Editing an antibody Fv against a RelE/ParE family toxin

The target is a bacterial type II toxin-antitoxin system RelE/ParE family toxin: MAWRVEFSTPASEELFSLDVAVQRRIAKYLRDRISTEKDPRRFGKPLLGDKKGLWCYRVGDYRLISLIKESVKIVTIFRVGHRRNIYD

The starting Fv, numbered sequentially along each chain: VH: QVQLQQSGAELVKPGASVKLSCKASGYTFTSYVMYWVKQRPGQGLEWIGEIYISNGVRNFNEKFKSKATLTVDKSSSTAYMQLSSLTSEDSAVYYCTRLKKQPYWGQGTLVTVSA VL: DIQMTQSPASLSVSVGETVTITCRASENVLIFLAWYQQKQGKSPQLLVYAANKLADGVPSRFSGSGSGTQYSLKINSLQSEDFGSYYCQHTSGVPITFGGGTKLEIK

In silico complex, binder last:
């Protein structure tokens, strides 16, 4: 059973504020690497501190902050942003 | 105000080349990608390709890779598309566009290829 | 390439009617789907992005829906200014592709 990818409303807004060229690079990454039969944690890194429990994927200069829901096999993208601007 | 001002209509003969221009204003030209789209009369839209203004990297629809050449002049904030070896299939309106959540489209340039 | 199959190709309808246009992608486009309106002689105008979000200034009688490979644009209570052509577009791969279009004409 393949993993599914979902987007929060804030992540959707952040993503679509990006140029279409960046959007399709992120889309390809998610389709090819995350939305597959394999464990999505084979890419990216866990976050620490006050963001413990979240996962970060890298697509060029962009970062995807996500929550991996094992029981339902869903990766939810909560934030999308340039590496310089992803800090809260 | 963001504007993409395209060059005027072209009437050209088969086998010739034409160079279309797209002048950008109202934003930082070098920070964005410029896209080119073809629309034949009464037909749909086809993406031709794109150029990253900052570094000149280009991506093309394979269908247009040998037809279209994309260039820029950063000093005049102008993007260009040259179409080579024109045939009647190249008769169309050509748009330049900056694509994102709030896209901006040029007004289009009509190219007519007539013997 | 991701193929976008749009239907119907044309509709002849009256002001006040409700219209639904569908678009099917050959692959999952996630939410990277947009809808454009094009009036004759004009450049395309964005209506919907991210499958279901209205672009600025678009009347609420327009709505987008769908996920995965199946998407729809709905126009409630059609107005005279809504006649023209409509296109879906994906931005989830290379090449970027558009649906074949739907021409919406006055009955």

Every structure and outcome here is a computed prediction, not a laboratory measurement.

1. Problem: Is binding impaired by light A50→I with light I96→G? Solution: No, predicted binding is preserved, and the starting design remains the parent. Light I50 keeps target F16 and reaches S12, while light G96, lacking a side chain, loses target V20. Heavy V33 and Y35 also let go of target D19. Gains and losses may cancel.

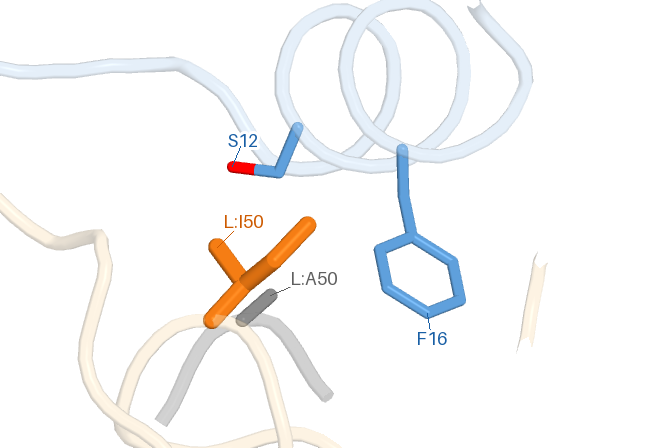
Light A50→I beside target S12 and F16, with the old side chain gray, the new one orange and target residues blue. Only one of the repeated predictions is pictured each time, with dashes for its possible hydrogen bonds; the text follows the consensus of the predictions, so the two can differ.

2. Problem: Do light L30→M and I96→L reduce how well the binder holds onto the target? Solution: No, the modelled hold becomes firmer, and this mutant becomes the parent. The longer, flexible methionine keeps target L30 and adds A27. Light L96 still meets target V20, and heavy K100 gains target S17. Fuller nonpolar contact may help, though neither edit is tested alone.

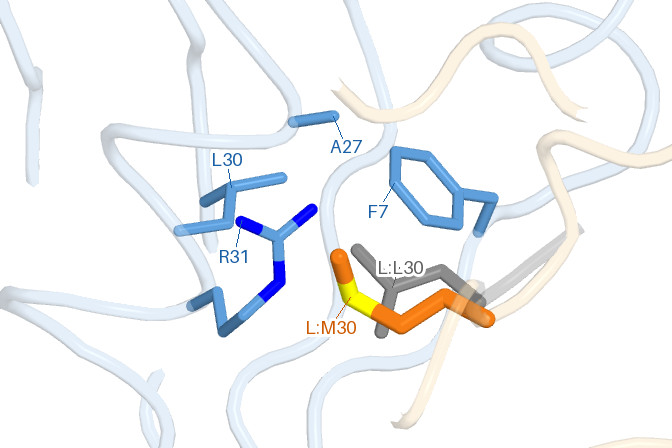
Light L30→M with target F7, A27, L30 and R31.

3. Problem: Do heavy Y52→W and K101→R, with light I31→G and A50→G, weaken binding? Solution: No, predicted binding looks unaffected, and the parent stays. Tryptophan extends from target A21 to R25. Arginine keeps the salt bridge to target E13 but loses the backbone hydrogen bond to F16. The glycines give up most of their positions' contact with target F7 and F16, perhaps offset by the tryptophan and a new hydrogen bond from light K53 to target S12.

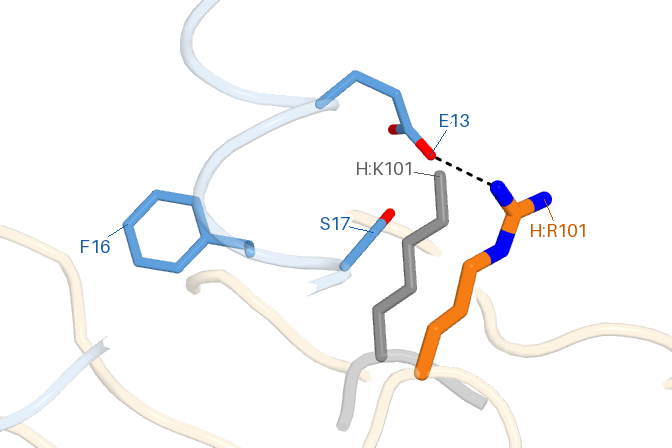
Heavy K101→R with target E13, F16 and S17.

4. Problem: Is binding impaired by heavy Y32→H with light F32→Y, T91→L and L96→I? Solution: Yes, predicted binding is greatly impaired, so the parent stays. Heavy H32 settles against target D19, but light Y32 loses target F7 and Q23, and light L91 lacks the hydroxyl that bonded to target Q23. Light I96 only grazes target V20, and light M30 loses target A27 and L30. A disrupted light-chain fit may explain the drop.

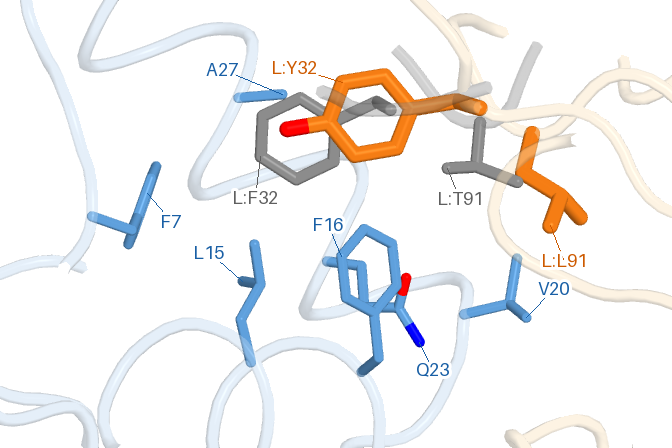
Light F32→Y and T91→L with target F7, L15, F16, V20, Q23 and A27.

5. Problem: Do heavy L99→S and light I31→D weaken binding? Solution: Yes, predicted binding falls sharply, and neither edit is kept. Serine loses the leucine's snug contact and backbone hydrogen bond with target V20. Aspartate leaves target F7 and F16. Since glycine is tolerated at light 31 in mutant 3, charge beside those rings may cost more than lost bulk, although the serine could be responsible.

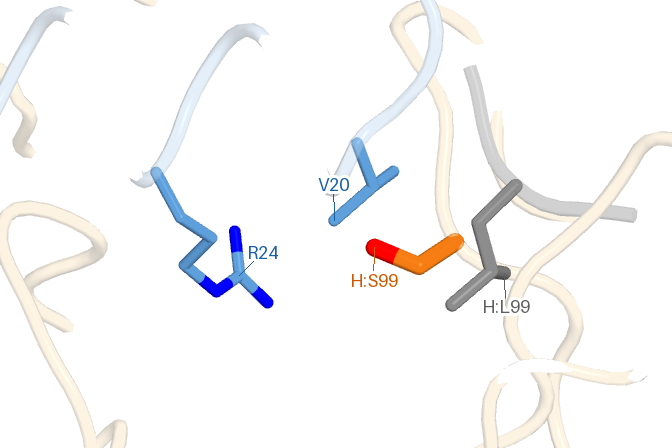
Heavy L99→S with target V20 and R24.

6. Problem: Does heavy Y35→F loosen the binder's hold on the target? Solution: No, the computed hold is about the same, and the parent stays. Removing the hydroxyl removes hydrogen bonds to target D19 and the A21 backbone, and the ring merely brushes target R24. Those bonds seem dispensable, perhaps because others form, from heavy Y52 to target R24 and from light N28 to target S35.

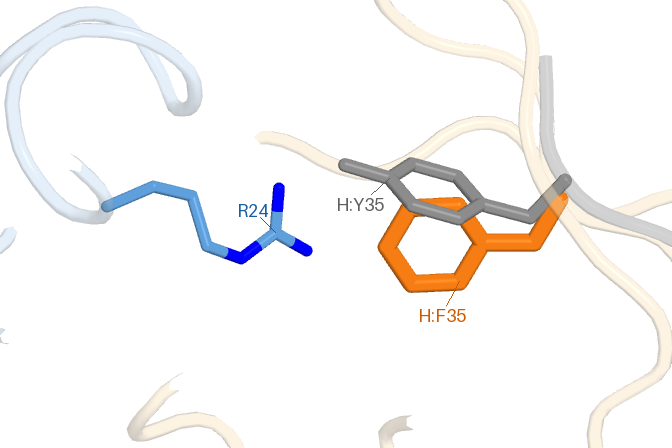
Heavy Y35→F near target R24, with the old binder laid onto the new pose.

7. Problem: Is binding impaired by light F32→Y and L96→F? Solution: Yes, it is predicted to be impaired, and the parent stays. Tyrosine bonds to the backbone of target A27 but loses F7, while light F96 keeps target V20 and adds R24. Heavy Y52 loses target A21, and heavy K101 loses its bonds to target E13 and F16. The bulkier side chains may unsettle the heavy chain's fit.

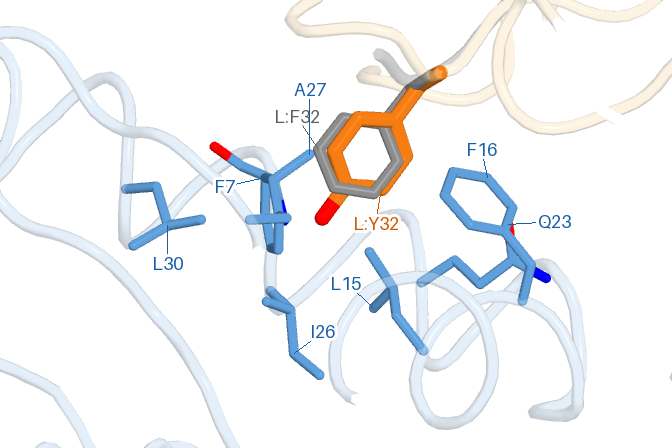
Light F32→Y with target F7, L15, F16, Q23, I26, A27 and L30.

8. Problem: Do heavy Y52→V and light N28→D, F32→Y and S92→I weaken binding? Solution: Yes, modelled binding is much weaker, and the edits are dropped. Valine loses target A21, aspartate finds no steady partner, and isoleucine trades hydrogen bonds to target R31 for nonpolar contact with A27 and R31. Tyrosine bonds to the target Q23 backbone but again loses F7, suggesting that its hydroxyl suits this greasy patch poorly.

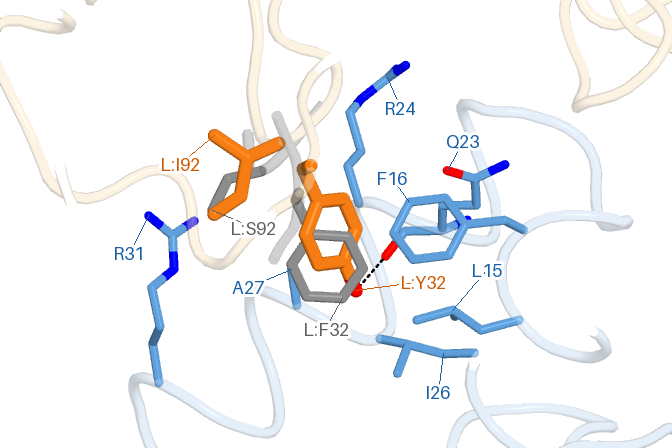
Light F32→Y and S92→I with target L15, F16, Q23, R24, I26, A27 and R31.

9. Problem: Does light Y49→D reduce how well the binder holds on? Solution: No, the predicted hold becomes firmer, making this mutant the parent. The framework tyrosine hydrogen-bonds to target E13 and lies against F16, whereas aspartate makes no lasting contact, so local contacts do not explain the gain. It may be indirect, as heavy V33 moves from target D19 to V20, heavy Y52 bonds to target R24, and light N28 bonds to target S35.

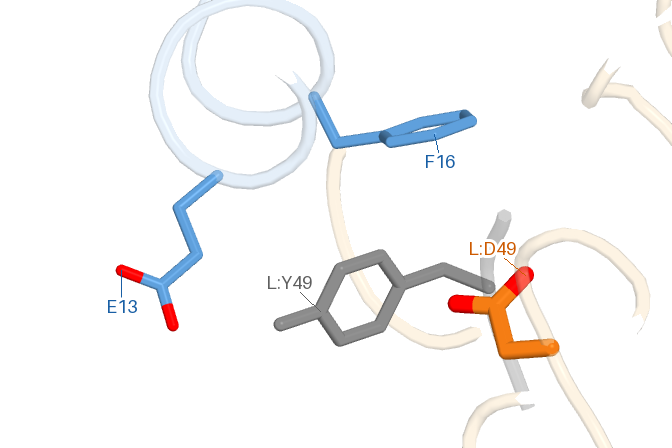
Light Y49→D with target E13 and F16.

10. Problem: Is binding impaired by heavy N59→D and K100→T with light N28→K and F32→W? Solution: Yes, predicted binding is severely impaired, and the parent stays. In the parent, light F32 nestles against target L15, F16 and A27, light N28 bonds to target R31 and S35, and both heavy positions only skim the surface. The mutant cannot be placed reliably on the target, so contacts cannot explain the loss. Crowding by tryptophan is one possibility.

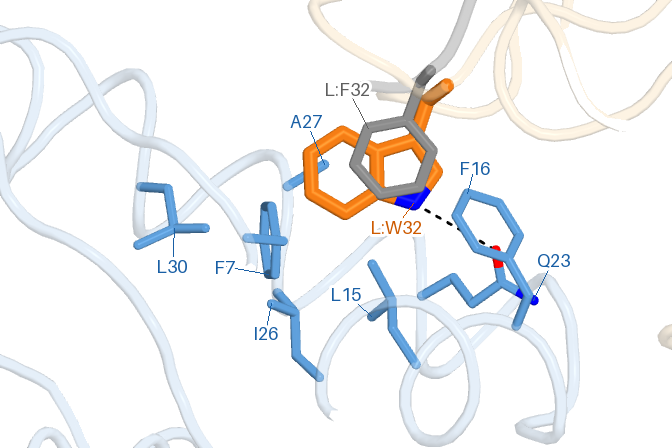
Light F32→W with target F7, L15, F16, Q23, I26, A27 and L30.

11. Problem: Does light K53→L weaken binding? Solution: Yes, computed binding is far weaker, so the lysine stays. Lysine has no steady target contact, whereas leucine meets target S12, and heavy L99 and light D49 gain target V20 and F16 respectively. These additions do not explain the drop. The positive charge may matter near acidic target E13 and light D49.

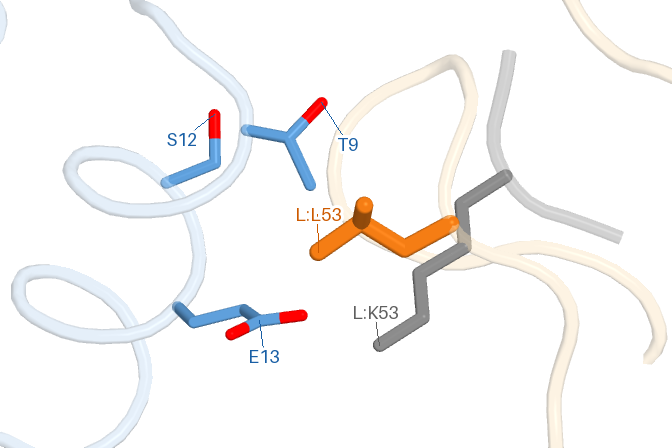
Light K53→L with target T9, S12 and E13.

12. Problem: Do heavy L99→Y and light A55→G, S92→F and V94→P loosen the hold? Solution: No, the modelled hold tightens, and this mutant becomes the parent. Tyrosine and proline turn glancing contacts into close ones with target V20 and R24 respectively. Phenylalanine gives up a hydrogen bond to target R31 to lie across A27, K28 and R31, while light 55 stays off the target. Heavy K100 gains target V20 and the S17 backbone. Broader coverage may help, but no edit is isolated.

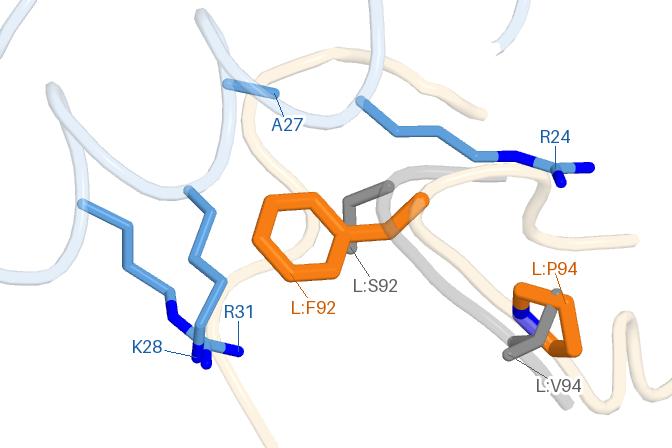
Light S92→F and V94→P with target R24, A27, K28 and R31.

13. Problem: Is binding impaired by heavy V33→A with light F32→P, A50→P and L96→F? Solution: Yes, predicted binding drops steeply, and the parent stays. Light P32 abandons the ring's contacts with target L15, F16, Q23 and A27, and heavy A33 scarcely reaches target V20. Light P50 keeps target F16 and light F96 leans on target R24, but the pose shifts. Losing the ring or straining the loops with proline could be the cause.

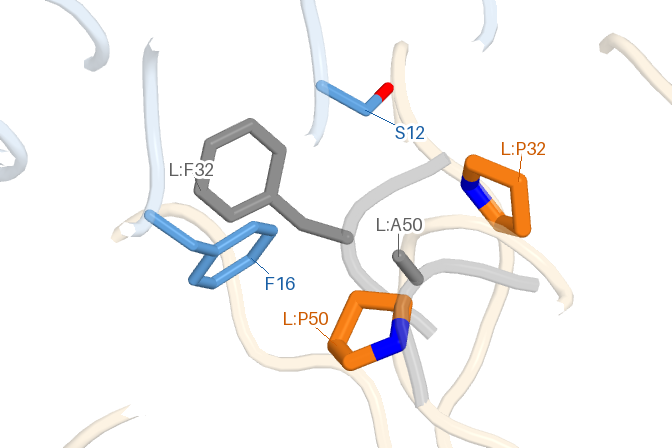
Light F32→P and A50→P near target S12 and F16, with the old binder laid onto the new pose.

14. Problem: Do heavy Y52→W and Y99→F, with light I31→V and G93→A, weaken binding? Solution: Yes, it is predicted to be much weaker, and none is kept. Tryptophan retains target A21 but loses the hydrogen bond to R24, while phenylalanine retains target V20. Valine loses target F16, alanine loses a faint touch on R24, and heavy K100 releases the target S17 backbone. Mutant 3 tolerates heavy W52 and a smaller light 31, so the cause is unclear.

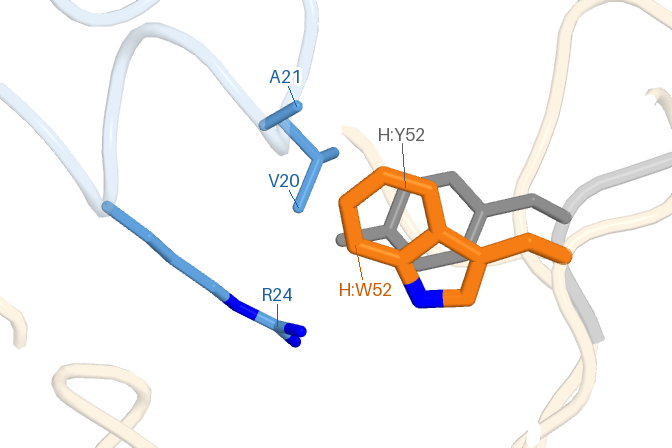
Heavy Y52→W with target V20, A21 and R24.

15. Problem: Do heavy Y52→N and Y99→L, with light M30→L and F92→S, reduce the binder's hold? Solution: No, the predicted hold is about the same, and the parent stays. Heavy N52 loses the bond to target R24, and heavy L99 recedes from target V20. Light L30 swaps target R31 for A27, while light S92 regains its hydrogen bond to target R31. Three earlier edits are undone here, so none of them appears essential.

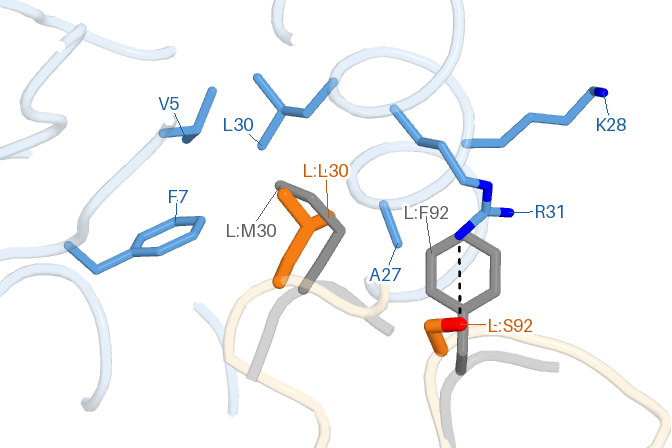
Light M30→L and F92→S with target V5, F7, A27, K28, L30 and R31.

16. Problem: Is binding impaired by heavy Y52→T, K101→R and P103→E with light K53→R? Solution: No, computed binding is preserved, and the parent stays. Both arginines form salt bridges with target E13, where the lysines had only marginal target contact. Threonine loses target A21 and R24, and heavy 103 remains off the interface. The new charge pairing may offset the lost tyrosine.

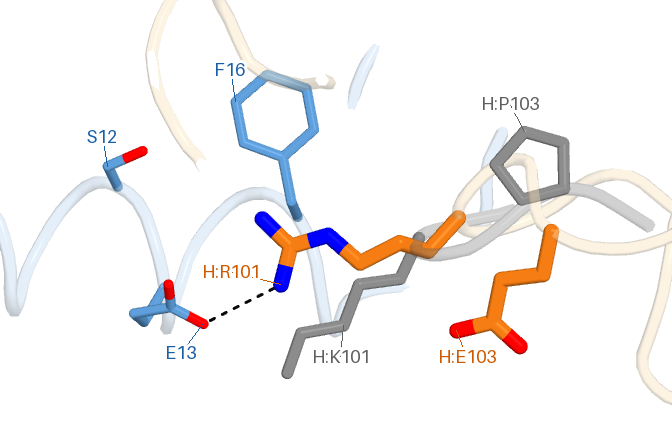
Heavy K101→R and P103→E with target S12, E13 and F16.

The best design is mutant 12, predicted to bind far better than the start. It carries heavy L99→Y and light L30→M, Y49→D, A55→G, S92→F, V94→P and I96→L.

Its sequence: VH: QVQLQQSGAELVKPGASVKLSCKASGYTFTSYVMYWVKQRPGQGLEWIGEIYISNGVRNFNEKFKSKATLTVDKSSSTAYMQLSSLTSEDSAVYYCTRYKKQPYWGQGTLVTVSA VL: DIQMTQSPASLSVSVGETVTITCRASENVMIFLAWYQQKQGKSPQLLVDAANKLGDGVPSRFSGSGSGTQYSLKINSLQSEDFGSYYCQHTFGPPLTFGGGTKLEIK

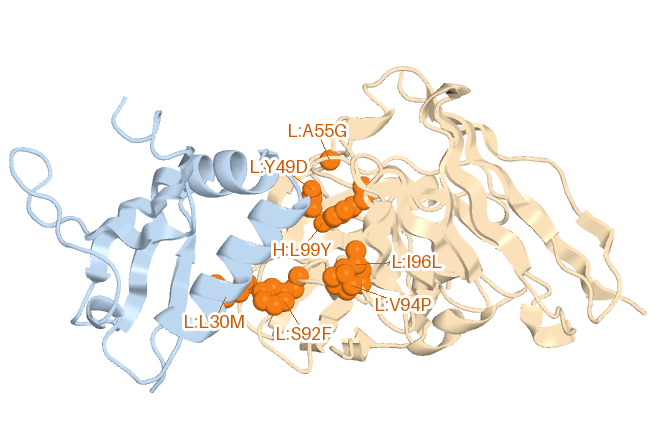
The final complex, with the target pale blue, the binder pale orange and side chains that differ from the start as orange spheres.

The predictions favor nonpolar coverage of the target's helices, centred on light F32 against target L15, F16, Q23 and A27. Around it, light I31 and A50 cover target F16, and methionine or leucine at light 30 meets target V5 and L30. Heavy V33 and Y99 cover target V20, and light P94 rests on target R24. Light 92 can meet target R31 with either phenylalanine or serine. Acidic side chains complement the target's arginines, with heavy E50 pairing with target R24 and light E27 with target R31.

Single edits favor aspartate over tyrosine at light 49 and lysine over leucine at light 53, while the heavy Y35 hydroxyl appears optional. The predictions argue against replacing light F32, since every mutant that does so fares worse, though always alongside other edits. They also disfavor losing the positive charge at light 53 to leucine, and combining aspartate at light 31 with serine at heavy 99, where the target presents nonpolar side chains.